Side-chain requirements for a minibinder against a plant SOUL heme-binding protein

The site on this SOUL heme-binding protein from vascular plants (Tracheophyta) poses a mixed chemical problem: a binder must cover aromatic, aliphatic and proline side chains while accommodating the charges and backbone polar groups among them. All structures and binding effects described here are predicted by computation, and none has been measured.

Target sequence: MGMVLGKISVETPKYELVRKEDGFEVRDYAPRIIAEVSYDPAEMRSGRDGGFSILADYIGALGKPKNEPAQKIAMTAPVITKQSSSGGAIANAPVIESKSDGRVTMQFVLPSGLTMESIPRPMDERVRVIPLPQQKFGVLGFTGVAGDDLVKNKVELLRKNLAAAGYQVAGDYILARYNPPWTPGFLRTNEVMLPLE

Starting binder: GEEESAEEILEEIVRLIIEALEIISDIRDDDDEHADEDIEEIRKKIKRIKKLLKKVMNEVPPEYLYWIFIVVMQIESFLEEYDKKQ

Here is the predicted structure of the unmutated complex.
């Protein structure tokens, strides 16, 4: 489902469909660019909201963009939740990741039309612009409110299906949510995704 | 008056979003005899949403904020396209 809000759509990451089966897909996601901020929650007092404001200022969602040359940057979907990672992770903001040094990282995935050459420079030194490589994922979609138990069950099912099909998982899962949190559960589109070798 | 909680303000933001989207749907389905007046109502709702967001930005979960900003930017895009056709 590409429509987030009825007849209004938002960009989602581009991919090539490699394989479609009953119970999973394999997708080859194109390279993309992220804007990232890392911070110490103790310094920010509120932790979560400080990082969002910094990135929102960069893309111009709050007003005049804090980038050079000044350019508003569109937001993309889905919203990504990342549990842990030993390999490549796809992040649509907000992604909150605790690192070994106690810092938190938040990321916005930028529209596919931008390149490292065309991307506006962040004016805030805390913002990093990072290219993410092409990455294959095993994907399993589902409806409903993506609570912890449902997600865990879907991830386990996806792992089983990928293993039976001969794929090797390269890292921890991510949860992709394509709808606002006020959307009724039966209308929601969610995906669990496992990076593949 | 009484100071509203962040949760109450967030509920108001979501209500305003839903109301604006319903108006847009009526305009797009050609079910709206008073489109110009309803466009102005959408503008008022967006202005109110932005004002409320400034009050609670640091207290709203980031995933909620992200979706709110997506929706607001899309509504603003709709308004721009409407203005171009006038």
């Amino acid at each position: 489902m590409g429509m987030v809000l009825g007849k209004i759509s938002v960009e989602t990451p581009k991919y090539e469909l490699v394989r479609k089966e009953d119970g999973f897909e394999v997708r080859d996601y194109a390279p993309r660019i992220i804007a990232e901020v890392s911070y110490d929650p103790a310094e920010m007092r509120s932790g979560r909201d400080g990082g969002f404001s910094i990135l929102a200022d960069y893309i111009g969602a709050l007003g005049k963009p804090k980038n050079e040359p000044a350019q508003k940057i569109a937001m993309t979907a889905p919203v990504i939740t990342k549990q842990s990672s030993s390999g490549g992770a796809i992040a649509n903001a907000p992604v909150i990741e605790s690192k070994s040094d106690g810092r938190v990282t938040m990321q916005f995935v930028l529209p596919s039309g931008l390149t490292m050459e065309s991307i506006p420079r962040p004016m805030d030194e805390r913002v990093r612009v990072i290219p993410l490589p092409q990455q294959k994922f095993g994907v399993l979609g589902f409806t409903g409110v993506a609570g912890d138990d449902l997600v865990k069950n879907k991830v386990e099912l996806l792992r089983k299906n990928l293993a039976a099909a001969g794929y090797q998982v390269a890292g921890d899962y991510i949860l992709a949510r394509y709808n606002p949190p006020w959307t009724p559960g039966f209308l929601r589109t969610n995906e669990v995704m496992l990076p593949l070798e | 008056g009484e100071e509203e909680s962040a949760e109450e303000i967030l509920e108001e933001i979501v209500r305003l979003i839903i109301e604006a989207l319903e108006i847009i749907s009526d305009i797009r389905d050609d079910d709206d005899e008073h489109a110009d007046e309803d466009i102005e109502e959408i503008r008022k709702k967006i202005k109110r949403i932005k004002k409320l967001l400034k009050k609670v930005m640091n207290e709203v979960p980031p995933e909620y904020l992200y979706w709110i900003f997506i929706v607001v930017m899309q509504i603003e895009s709709f308004l721009e396209e409407y203005d171009k056709k006038q």

The 86-residue binder meets the target mainly through helix 3. Each mutant is built from and compared with the parent sequence, meaning the best design up to that point. Target residues are labelled as such, and all others belong to the binder.

1. V14A+P61A+L65A replaces V14, which touches target W182, the loop residue P61, which has no stable contact, and L65, which lies against target F52. Checked in silico, the mutant looks like a downgrade. A65 still reaches target F52, but A14 and I17 both lose target W182, suggesting a cost to uncovering that indole.

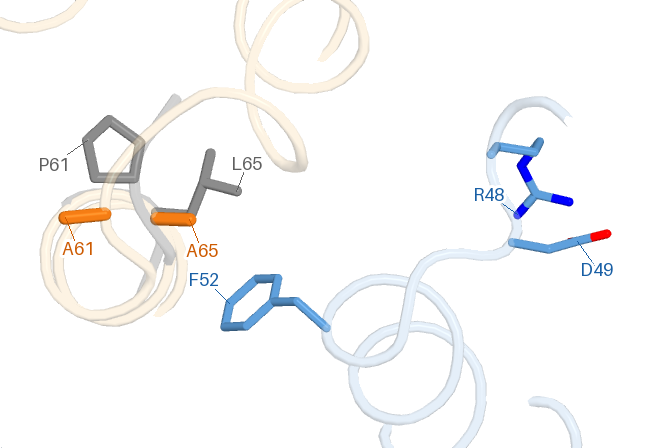
L65A and P61A near target D49 and F52, with old side chains gray, new ones orange and target residues blue. Throughout, dashed lines are the polar contacts of just the one model drawn; some don't hold up in repeat predictions, and the text doesn't count them.

2. P62F+E63Y alters the start of helix 3, where P62 touches target P94 and M106, and E63 touches target V79. Our model suggests that the pair enhances recognition, and this mutant becomes the parent sequence. F62 nestles against target F52, M106 and F108, while Y63 contacts target V79, R177 and P181 and hydrogen-bonds to the backbone of target N179. Either ring may help by burying more surface.

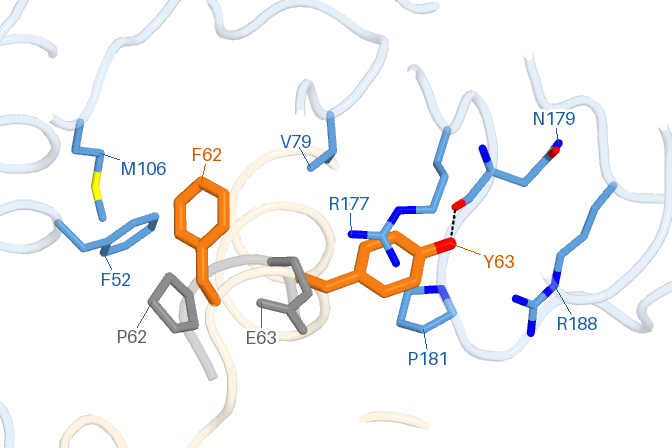
P62F and E63Y with target F52, V79, M106, R177 and N179.

3. Y63S+L65V+F69L changes Y63, with its newly formed contacts, L65 on target F52, and F69, which sits among target F52, A61, L62 and M75. The mutant is predicted to lose affinity. V65 and L69 keep the same partners, whereas S63 trades its contacts for target N92. The three smaller side chains probably fill the interface less well.

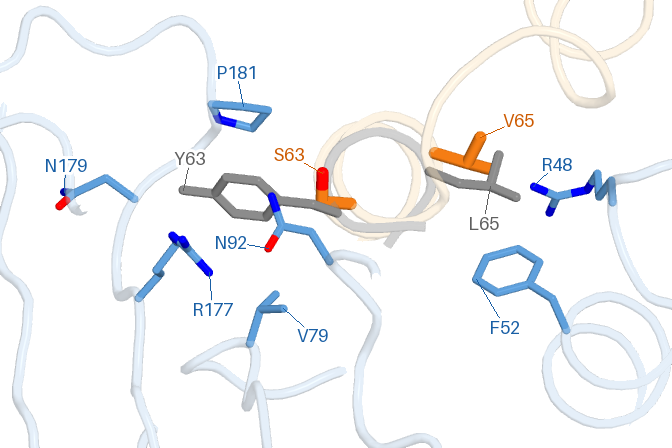
Y63S and L65V with target F52, V79 and N92.

4. Y63W+Y66F replaces two tyrosines that hydrogen-bond to the backbone of target N179 and T76, respectively. With the binder so modified, its computed affinity falls sharply. Both new rings still contact the target, but both hydrogen bonds disappear, so aromatic bulk alone seems insufficient at this pair of positions.

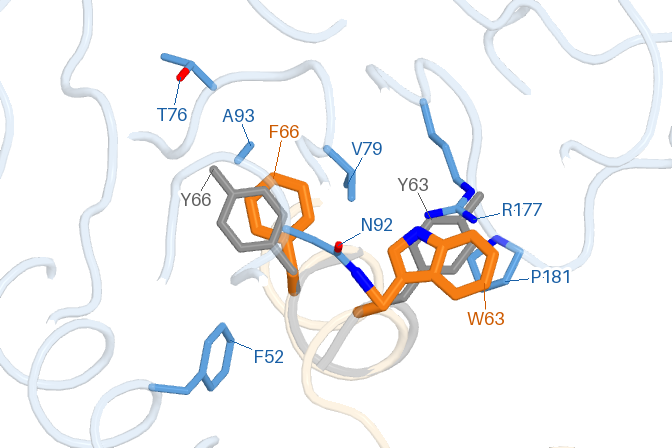
Y66F and Y63W with target F52, T76, R177 and P181.

5. I70Q+V71S puts polar groups at I70, which touches target V10 and M75, and V71, which grazes target W182. Engagement is expected to remain steady, and the parent sequence is kept. Q70 retains both partners, perhaps through its methylene groups, and S71 stays marginal.

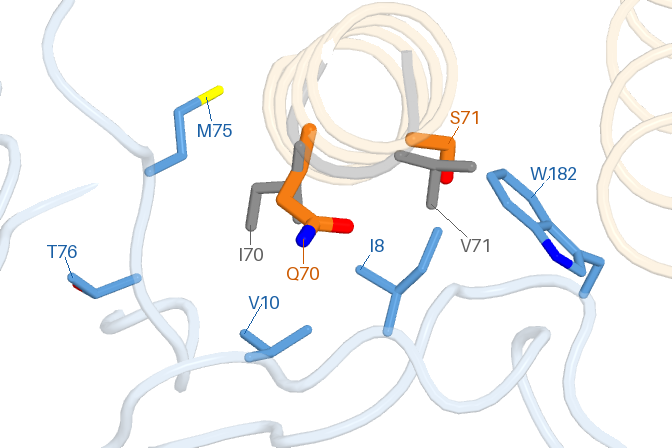
I70Q and V71S with target V10, M75 and W182.

6. H34N+K50R+L65K changes H34 in a loop and K50 in helix 2, neither in stable contact, along with L65 on target F52. For this binder, the combination is predicted to help binding, and it becomes the parent sequence. R50 hydrogen-bonds to the backbone of target A61, K65 stays on target F52, and N34 remains unengaged. Further hydrogen bonds link N58 to target S46 and the F62 backbone to target D49, so added polar contacts may explain the gain.

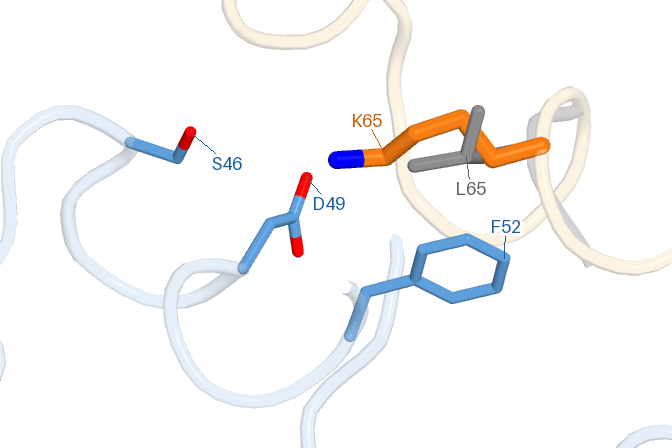
L65K with target S46, D49 and F52.

7. I17V+Y63D+Y64W alters I17 on target W182, Y63 on target V79, R177, N179 and P181, and Y64 on target P181 and W182. In silico this looks like a wash, and it is not carried forward. V17 loses contact, W64 keeps both partners, and D63 forms a salt bridge with target R177 that may offset the missing ring.

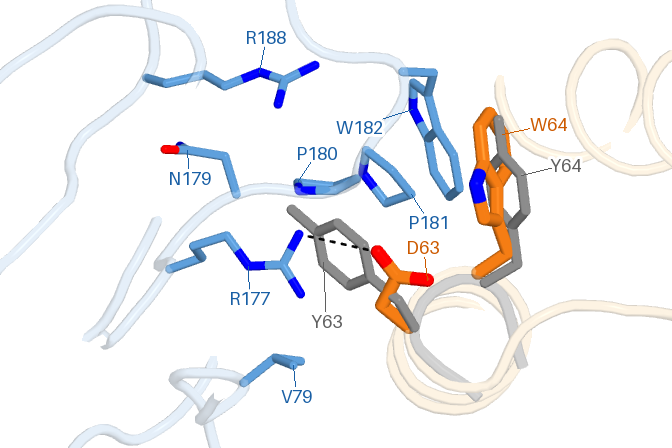
Y63D and Y64W with target R177, P181 and W182.

8. V14K+D29W+M57V changes V14 on target W182, D29, which pairs with target K7, and M57, which brushes target F52, S53 and L62. Our model suggests that these mutations hinder recognition. W29 and V57 make no lasting contact, and although K14 touches target W182, W67 no longer does. The lost salt bridge or disturbed packing could be responsible.

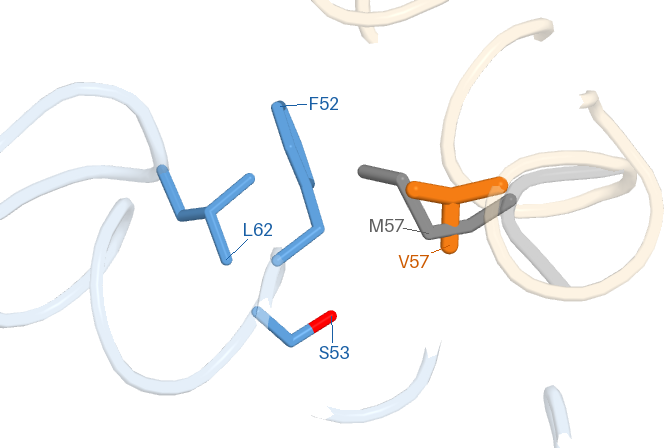
M57V with target F52, S53 and L62.

9. Y63I+Y66F+I68W replaces the tyrosines bonded to target N179 and T76, together with I68 on target W182. The mutant is predicted to lose much of its affinity. It cannot be placed reliably on the target, so no contacts explain the result, although it shares Y66F with mutant 4.

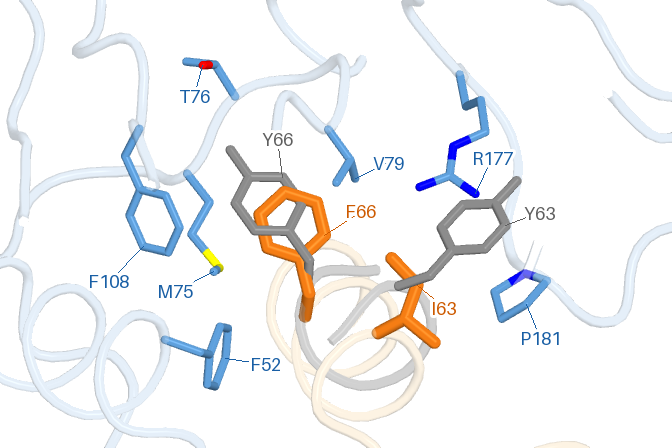
Y66F and Y63I with target F52, T76, V79 and R177.

10. R28H+M57I changes R28, which hydrogen-bonds to the backbone of target K7, and M57, at the fringe of target F52, S53 and L62. Modelled affinity holds steady through this modification, and the parent sequence stays. I57 remains peripheral, H28 only grazes target K7, and the D29 salt bridge disappears. These polar links apparently contribute little, which also makes the bridge a less likely explanation for mutant 8.

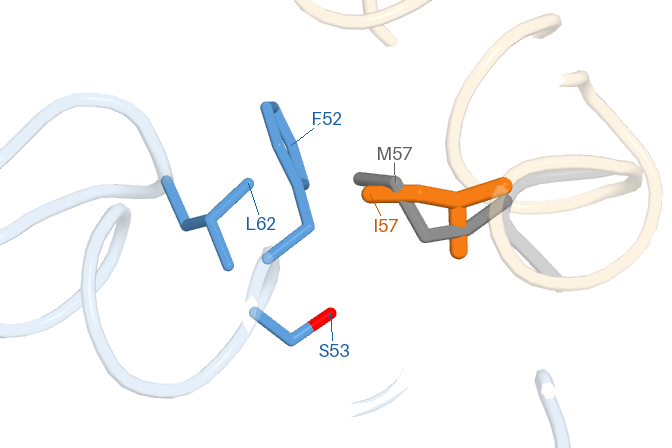
M57I with target F52, S53 and L62.

11. S25G+R50D replaces S25, which rests on target K7, and R50, which bonds to the backbone of target A61. Predicted engagement fades. G25 scarcely reaches target K7, and D50 finds no stable partner. Aspartate cannot donate arginine's hydrogen bond, and glycine may also loosen helix 1.

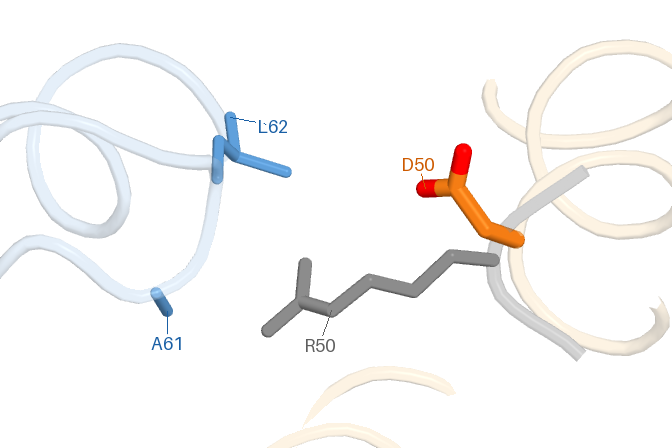
R50D with target A61 and L62.

12. V14L+F62K+Y64M changes V14 and Y64, both on target W182, and F62, which contacts target F52, V79, M106 and F108. For this binder, the set is predicted to hinder binding severely. L14 and M64 keep their partners, while K62 forms a salt bridge with target D49 but leaves target F52, V79 and F108. An ion pair probably cannot repay the loss of a ring from this hydrophobic cluster.

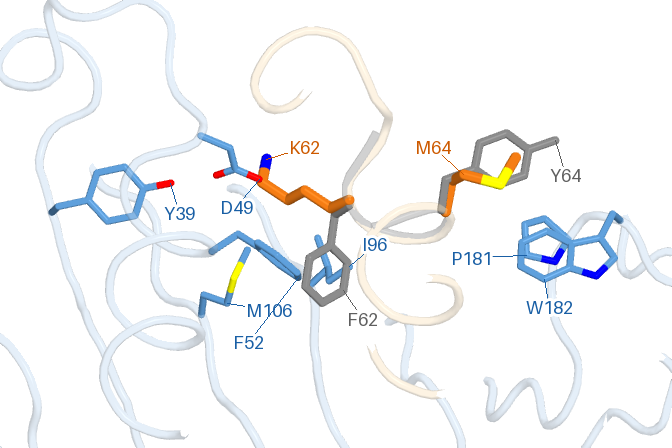
F62K and Y64M with target D49, F52, M106 and W182.

13. L21Q+I24L+R28I alters helix 1, where L21 touches target I8, I24 has no stable contact, and R28 bonds to target K7. The in silico check shows little difference, and the mutations are not retained. Q21 grazes target L5 and I28 leans on target K7, suggesting that this edge is tolerant.

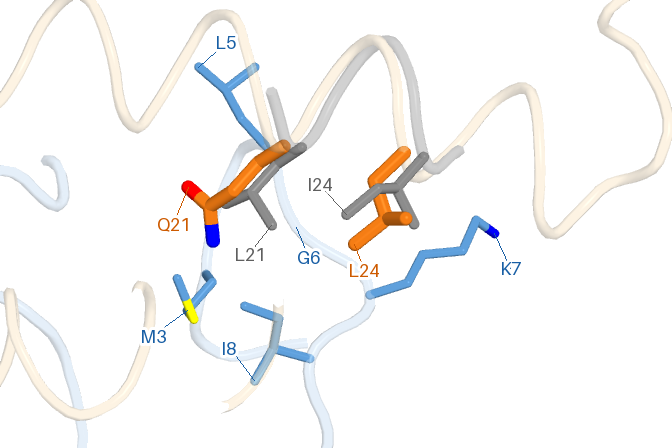
L21Q and I24L with target L5, K7 and I8.

14. D29I+I68L+F69K changes D29, paired with target K7, I68 on target W182, and F69 among target F52, A61, L62 and M75. Our model suggests that recognition is greatly impaired. No reliable bound arrangement emerges, leaving the new contacts unknown, but placing lysine's charge in a nonpolar patch is a plausible cause.

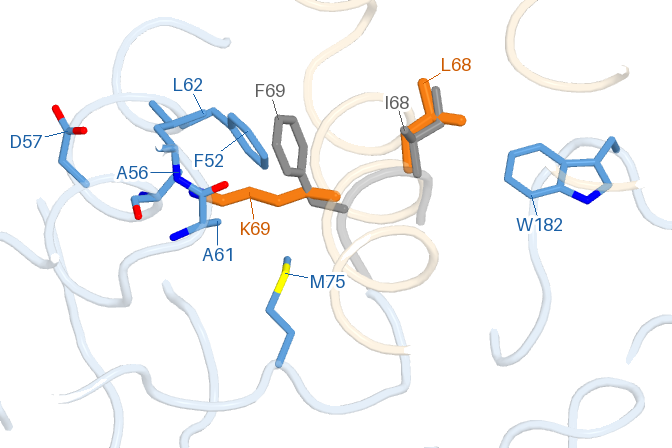
F69K and I68L, overlaid on the parent sequence's pose, with target F52, L62, M75 and W182.

15. K65E+F69Y reverses the charge of K65 and adds a hydroxyl to F69, both of which touch target F52. The mutant is expected to lose affinity. Both residues keep their partners, but the hydrogen bonds to target S46 and D49 vanish. Glutamate may repel target D49, or the hydroxyl may suit its nonpolar surroundings poorly.

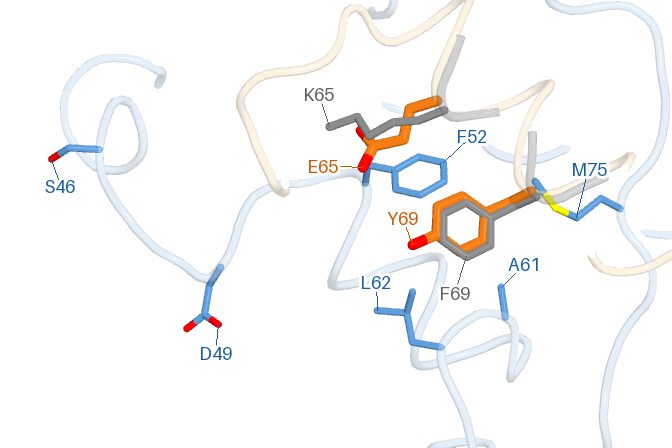
F69Y and K65E with target S46, D49, F52 and M75.

16. L21I+Y63W replaces L21 on target I8 and Y63, which contacts target V79, R177, N179 and P181. With these changes, computed affinity falls. I21 keeps target I8 and adds target L5, whereas W63 loses target R177 and the hydrogen bond to target N179. The tryptophan is therefore the likelier cause.

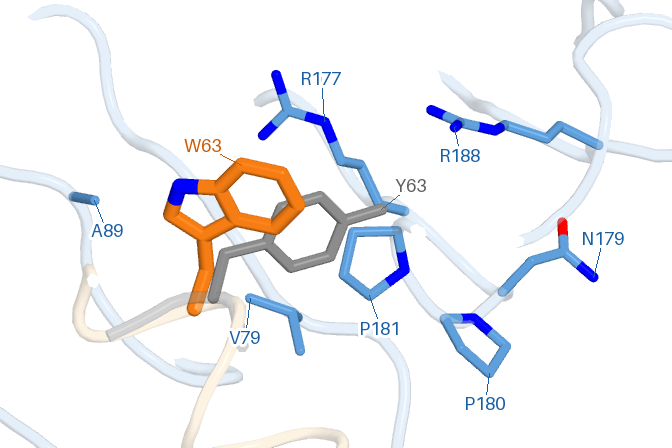
Y63W with target V79, R177, N179 and P181.

17. F69A+I70R changes F69, set against target F52, A61, L62 and M75, and I70, on target V10 and M75. Modelled engagement fades sharply. A69 reaches only target M75, while R70 keeps both partners and adds target A77. Since position 70 accepts glutamine in mutant 5, the missing ring probably matters more, though arginine's charge may contribute.

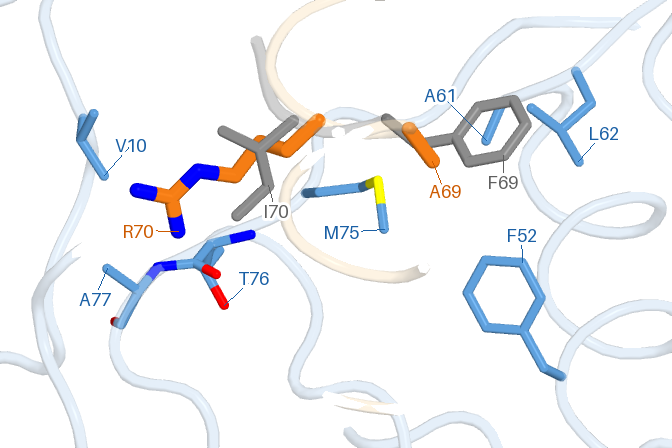
F69A and I70R with target V10, F52, L62 and M75.

The best design overall is mutant 6, which carries H34N+K50R+P62F+E63Y+L65K relative to the start. It is predicted to bind far better than the starting binder, with a confidently modelled interface.

Final binder: GEEESAEEILEEIVRLIIEALEIISDIRDDDDENADEDIEEIRKKIKRIRKLLKKVMNEVPFYYKYWIFIVVMQIESFLEEYDKKQ

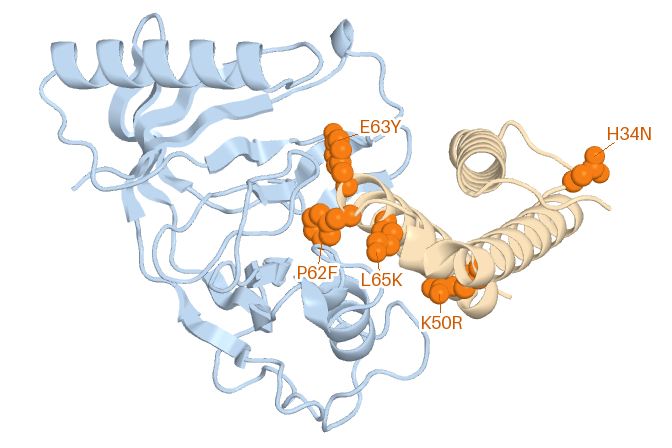
The final complex, with the target pale blue, the binder pale orange and side chains that differ from the start as orange spheres.

The predictions favor an aromatic face on helix 3, although every mutant combines mutations and individual roles remain inferences. Phenylalanine suits position 62, against target F52, M106 and F108, and position 69, against target F52, A61, L62 and M75. Tyrosines at 63 and 66 combine packing with hydrogen bonds to the target backbone, though aspartate paired with target R177 appears acceptable at 63. W67, which is never varied, spans target Y178 to W182, and the nonpolar V14, I17 and I68 help cover target W182.

Around this core, the predictions favor a hydrogen-bond donor such as arginine at 50 and lysine at 65, while positions 24, 28, 70 and 71 allow some variation. They disfavor designs with lysine at 62 or 69, a smaller or hydroxylated side chain at 69, tryptophan at 63, loss of the Y66 hydroxyl, or acidic residues at 50 and 65.